# Fitting a minibinder to ribosomal protein L29

The site on 50S ribosomal protein L29 from a Planctomycetaceae bacterium poses a mixed chemical problem. Its helices and a short strand place greasy side chains right beside charged and polar ones, so a binder has to cover the former without stranding the latter. Every structure and outcome here was computed by prediction, and none was measured.

Target sequence: MAATTVPETRTFMFSEEERVEMVRLLEQSLREIRGEIHKTHTPEYRNRVIGQESLLRGLLAKLQRVSE

Starting design, a 94-residue minibinder: DPENDRALIQFARRVLRLLARMWRFRVERAVEDEDVSEEELEEILREIEDDARRLIRLFASIFRRNGVENPAEAARRLARRARERLAEIRRLVN

Modelled complex:
């Protein structure tokens, strides 16, 4: 069972199946956000969408890292 | 141990919040789109509800794996939060 580092200083245990499912959910959201940044109507909304993308990418990177 | 439980539950809530913002964005966009039918909106809502259920099951499993004291109750509380966010999102359609 691989340990996955999360945003806090603590380490939580995910099974491979749990990690894959979380990545799937996050990647689906990321694909939808990327499609919309180009079409955002106002600067405030665009900045919110970009901010959400940054947070999702950060989480995804941590979840895809293998810890030993 | 109680500190670790709180941290994991907060992580779960943070993930739910991020996804709920995306789900809301998806629905807002669809409501504004004249080419999206009422049937397509309902299908989008069903997909979101399915993803929410999968998220709850996912965290129920993670809570158990990490020794959360009452993982079923933690999952039920997370599910309640998810239902509240889904209700807000459904109101965008009405």
């Amino acid at each position: 069972m691989a340990a996955t580092t999360v945003p806090e200083t603590r380490t939580f245990m995910f099974s491979e199946e749990e990690r894959v499912e979380m990545v799937r959910l996050l990647e689906q959201s990321l694909r939808e956000i990327r499609g919309e940044i180009h079409k955002t109507h106002t600067p405030e909304y665009r900045n919110r969408v970009i901010g959400q993308e940054s947070l999702l990418r950060g989480l995804l990177a941590k979840l895809q890292r293998v810890s030993e | 141990d109680p500190e670790n439980d709180r941290a994991l539950i907060q992580f779960a809530r943070r993930v739910l919040r991020l996804l709920a913002r995306m789900w809301r964005f998806r629905v807002e966009r669809a409501v504004e789109d004249e080419d999206v039918s009422e049937e397509e909106l309902e299908e989008i809502l069903r997909e979101i509800e399915d993803d929410a259920r999968r998220l709850i099951r996912l965290f129920a499993s993670i809570f158990r794996r990490n020794g959360v004291e009452n993982p079923a109750e933690a999952a039920r509380r997370l599910a309640r939060r998810a239902r509240e966010r889904l209700a807000e999102i459904r109101r965008l359609v009405n």

## Trial 1: R29M and A30L

The sequence containing R29M and A30L was predicted to bind more tightly. Binder position 29, on the first helix, gave up its salt bridge to target E36 but stayed against that residue, and L30 reached it too, where alanine had made no steady contact. Binder R21 and E28 gained hydrogen bonds to target Q52 and Y45, while E28 lost its pairing with target R48. Neither change could be credited alone, and both were carried forward.

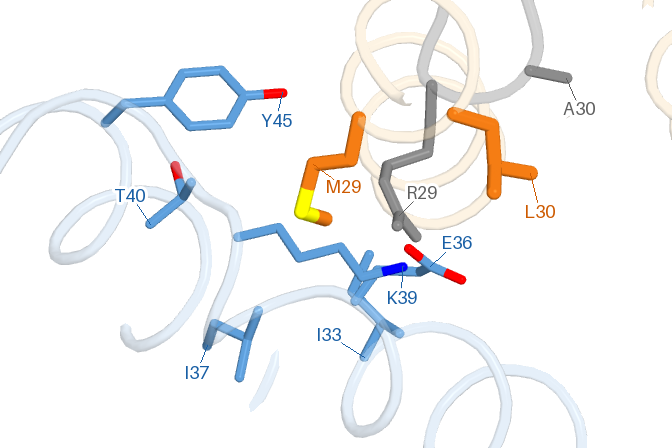
R29M and A30L near target E36 and K39, with old side chains gray, new ones orange and target residues blue. In every panel, a dashed line is a polar contact in that particular model; the discussion ignores those that don't recur across predictions.

## Trial 2: I62R

By the model's reckoning, the I62R variant was a far weaker binder than the best design so far. On the second helix, isoleucine had rested against target F14 and E18. Arginine kept the F14 contact, paired with E18 and hydrogen-bonded to the backbone of target M13. However, binder S61 lost its bond to E18 and binder F11 left target M22, suggesting that the long side chain disturbed its surroundings.

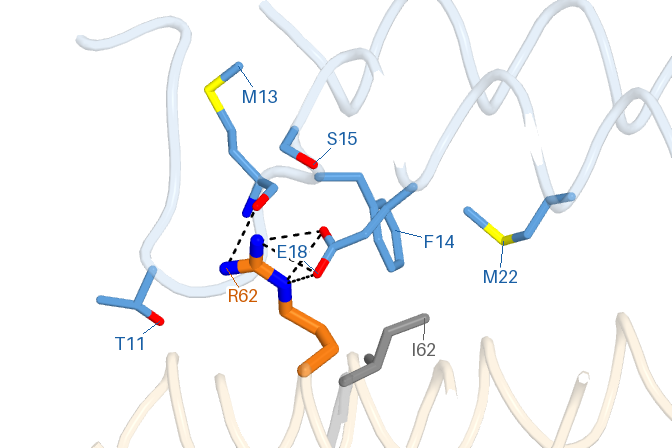
I62R beside target M13, F14 and E18.

## Trial 3: I62W

With I62W, predicted binding was greatly impaired. Tryptophan kept isoleucine's partners and also reached target F12 and the M13 backbone, but binder F11 again left target M22, and binder L58 left target E18. The spot probably had little room for extra bulk.

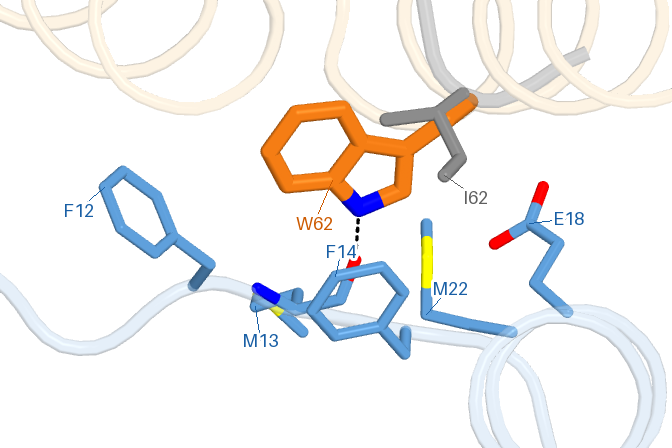
I62W among target F12, F14 and E18.

## Trial 4: R65Q

The R65Q variant was expected to bind less strongly. On the second helix, arginine had stretched along target M13, F14 and S15 and formed a salt bridge with E18. Glutamine touched only M13, so both reach and positive charge probably mattered.

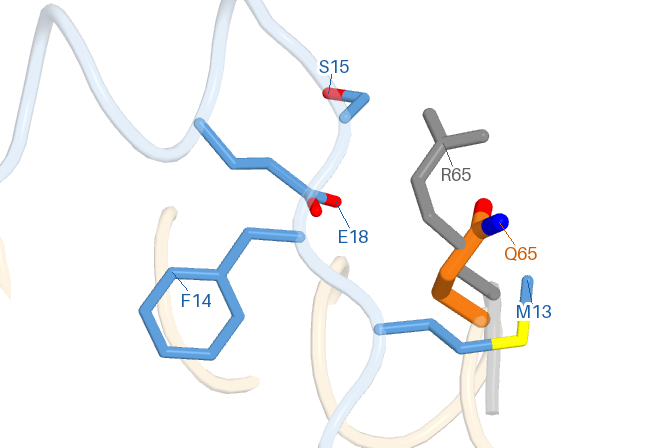
R65Q near target M13, F14, S15 and E18.

## Trial 5: I62N and R65E

Under I62N and R65E, predicted affinity fell sharply. The model could not place the binder confidently, leaving no contacts to interpret. Putting a polar group by target F14 and an acid by target E18 could each have hurt.

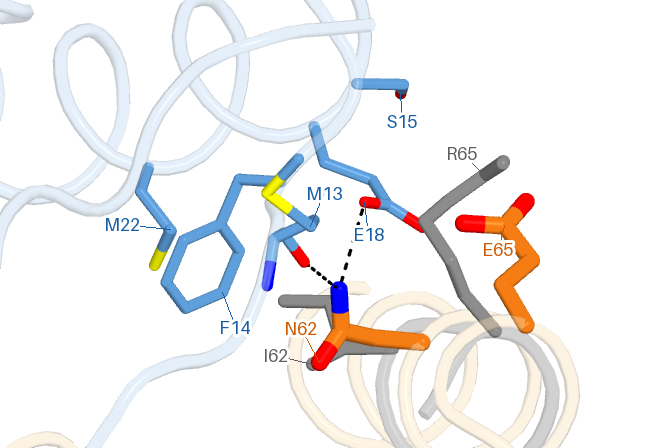
I62N and R65E with target F14 and E18.

## Trial 6: R14M and D51F

The sequence containing R14M and D51F bound with about the same predicted tightness and was not kept. Binder position 14 had no steady contact either way. On the second helix, F51 retained target L25, added Q28 and S29, and removed a negative charge near target E32. Binder L19 lost target L26, which may have offset those gains.

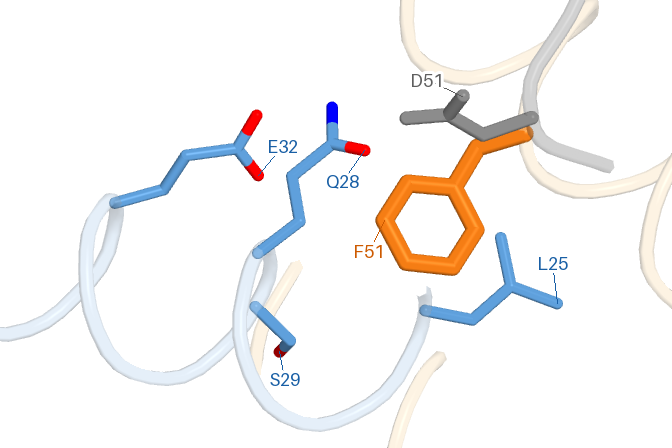
D51F beside target L25, Q28, S29 and E32.

## Trial 7: L55P and L58I

The model rated the variant with L55P and L58I a weaker binder. P55 still touched target L25, while I58 kept target E21 and M22 but lost E18. Proline lacks the backbone hydrogen a helix needs and may have distorted the second helix, though the branched isoleucine could also have contributed.

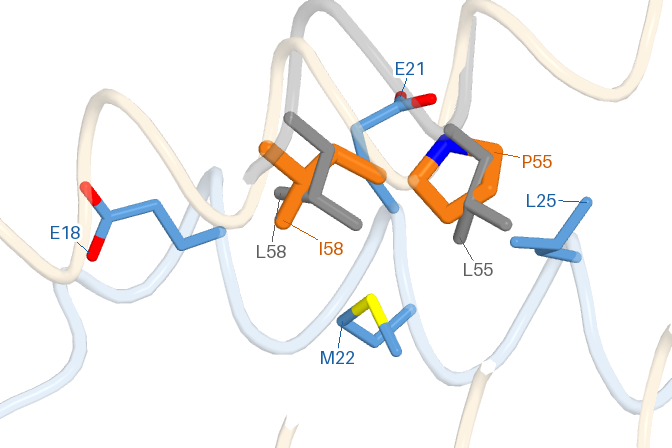
L55P and L58I facing target E18, E21, M22 and L25.

## Trial 8: E28W

E28W had about no net effect on predicted binding and was not adopted. This first-helix position exchanged a hydrogen bond to target Y45 for ring contact with it, apparently an even trade. Binder R21 also lost its bond to target Q52, so that loss need not be costly.

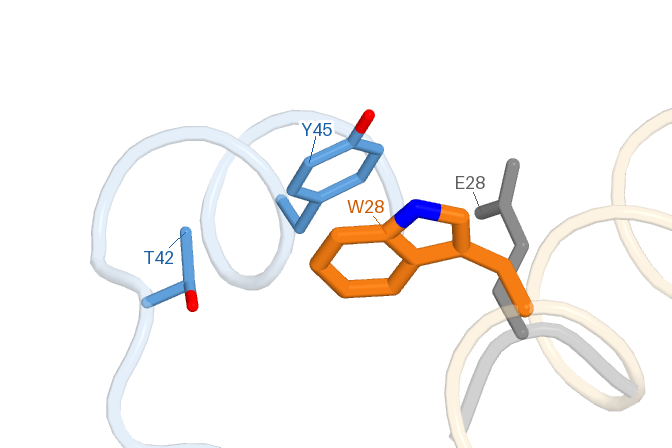
E28W next to target T42 and Y45.

## Trial 9: L19R

The L19R variant was predicted to bind less strongly. On the first helix, leucine had touched target L26. Arginine instead lay against target L25, hydrogen-bonded to S29 and paired with E32. Binder R26 lost its close fit against E32, so the arginines may have competed, and binder F25 slipped off target I33.

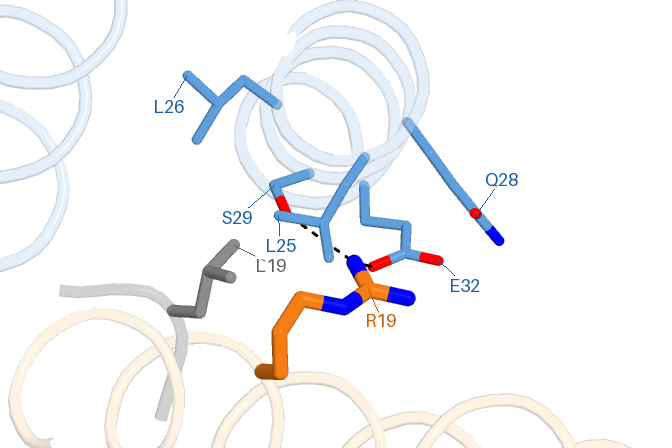
L19R near target L25, L26, S29 and E32.

## Trial 10: M22T

Under M22T, predicted affinity went up. Midway along the binder's first helix, methionine had touched target I33, Q52 and E53. Threonine kept I33 and hydrogen-bonded to target S29 and Q52. Its methyl and hydroxyl groups seemed to suit this partly greasy, partly polar spot, and the change was carried forward.

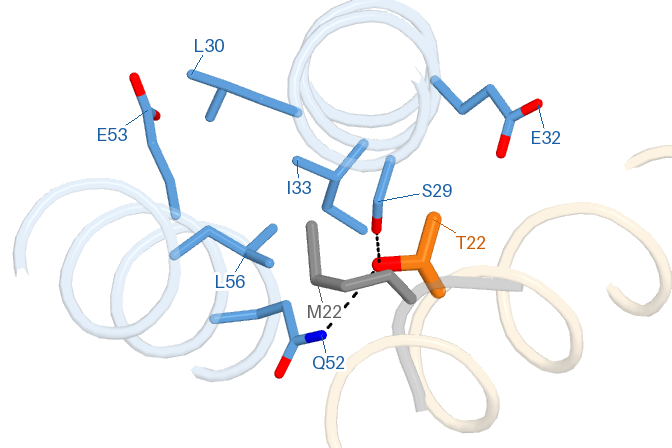
M22T among target S29, I33 and Q52.

## Trial 11: R26Y

The sequence containing R26Y was predicted to bind more loosely. Tyrosine lay against target E32 and E36 but could not replace arginine's salt bridge to E32. Binder T22 also lost its bond to target S29. This acidic patch probably preferred a positive partner at that first-helix position.

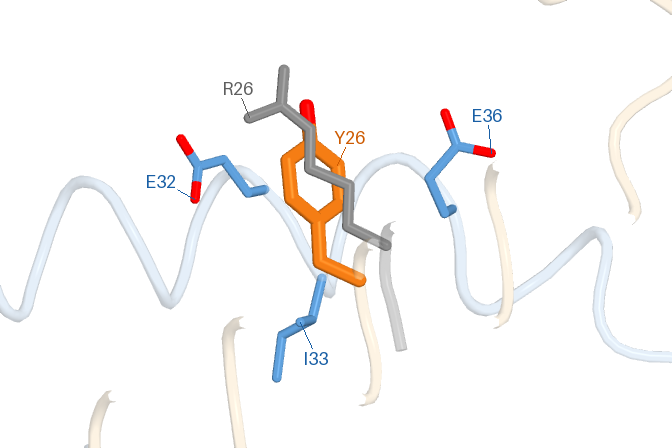
R26Y beside target E32 and E36.

## Trial 12: N4Y and R21S

By the model's reckoning, N4Y with R21S made a weaker binder. Near the binder's N-terminus, Y4 met target F12 and bonded to the T11 backbone, where asparagine had only grazed the surface. S21 hardly reached target Q52, arginine's hydrogen-bond partner. Shortening that side chain may have been the cost, but the changes were not tested separately.

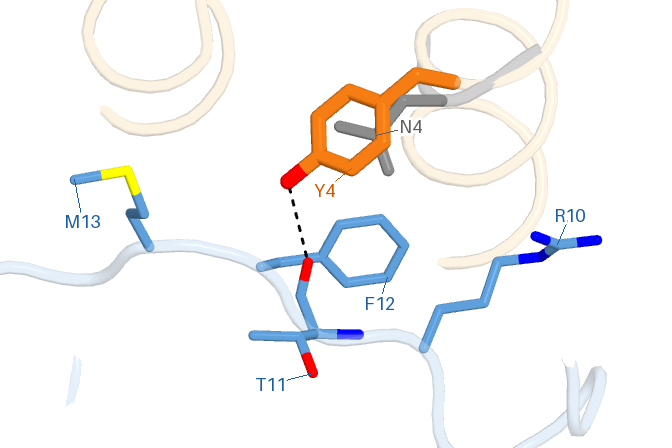
N4Y beside target T11 and F12.

## Trial 13: A7E and L58M

Together, A7E and L58M greatly impaired predicted binding. Early in the first helix, E7 formed a salt bridge with target R10 but lost alanine's contact with target F12. M58 kept all of leucine's partners, although binder R65 sat less closely against target E18. Placing a charge beside the F12 ring was a plausible cause, but the contacts did not settle it.

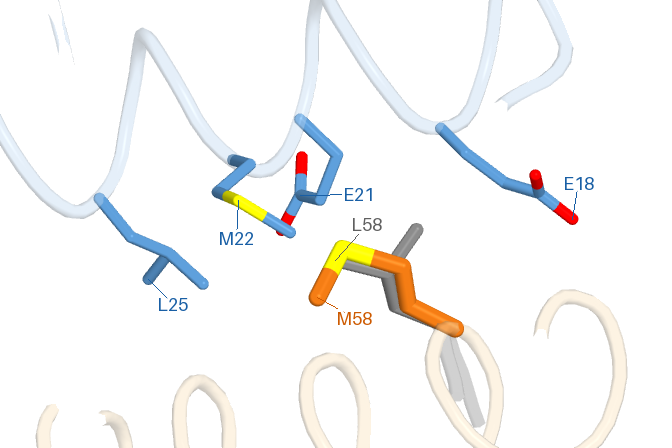
L58M facing target E18, E21 and M22.

## Trial 14: F11W

The F11W variant was expected to bind less strongly. On the first helix, phenylalanine had nestled among target F12, M22 and L59. Tryptophan kept these and added F14 and L63, while binder L19 lost target L25. The larger ring may have nudged the helix out of place.

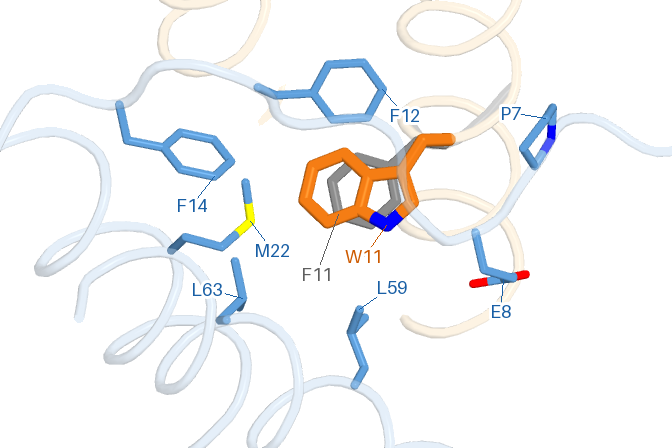
F11W among target F12, F14, M22, L59 and L63.

## Trial 15: R21F

Under R21F, predicted affinity rose. Arginine's hydrogen bond to target Q52 gave way to a ring lying against target R48, V49 and Q52. Binder T22 lost its own Q52 bond, while binder F25 traded target R48 for I37. Covering the valine and the carbon portions of its neighbours, with no positive charge near R48, probably outweighed the lost bonds. The change was kept.

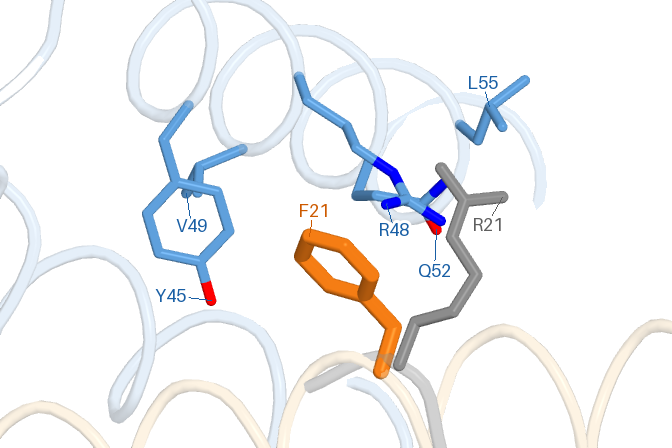
R21F beside target R48, V49 and Q52.

## Trial 16: L58Q and S61A

The sequence containing L58Q and S61A was predicted to bind more loosely. Q58 stayed near target E18 and E21 but lost M22, and A61 could not make serine's hydrogen bond to E18. Either loss on the second helix could have been responsible.

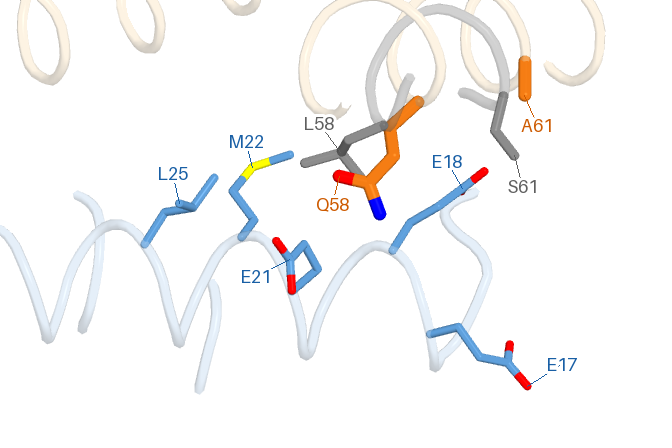
L58Q and S61A near target E18, E21 and M22.

## The final design

The best design overall came from trial 15 and carried R21F, M22T, R29M and A30L. It was predicted to bind far better than the start, with a confidently modelled interface.

Final sequence: DPENDRALIQFARRVLRLLAFTWRFRVEMLVEDEDVSEEELEEILREIEDDARRLIRLFASIFRRNGVENPAEAARRLARRARERLAEIRRLVN

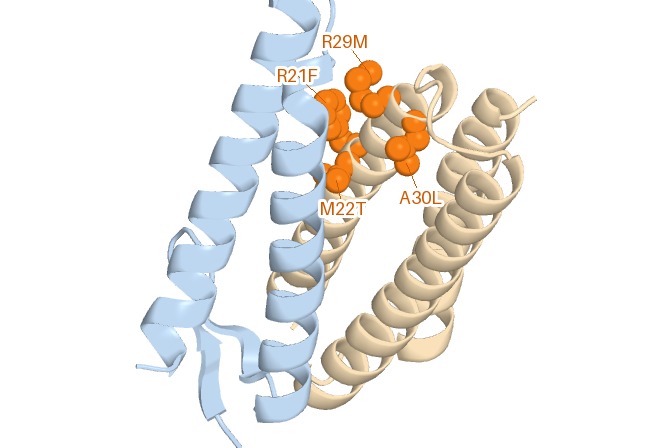
The final complex, with the target pale blue, the binder pale orange and side chains that differ from the start as orange spheres.

## What this target wants

The predictions favored nonpolar side chains of the right size. Binder F11 covered target F12, M22 and L59, with A7 and L8 also against F12. Binder L18 met target L55 and L56, binder L19 and L55 met target L25, and binder L58 and I62 covered target M22 and F14, respectively. Rings at binder positions 21 and 25 suited the surface around target V49.

The favored polar partners were binder T22 for target S29, binder R26 for target E32, and binder R65 for target E18, which S61 also hydrogen-bonded. Binder positions 28 and 51 appeared to tolerate aromatic rings without gain.

The predictions argued against extra bulk at binder positions 11 and 62, arginine at 19, and removing the arginines at 26 and 65. Proline at 55, an acid at 7 and replacements for L58 were also suspect, though only tested alongside other changes. A new salt bridge or broader contact often came with weaker predicted binding when neighbouring contacts were lost.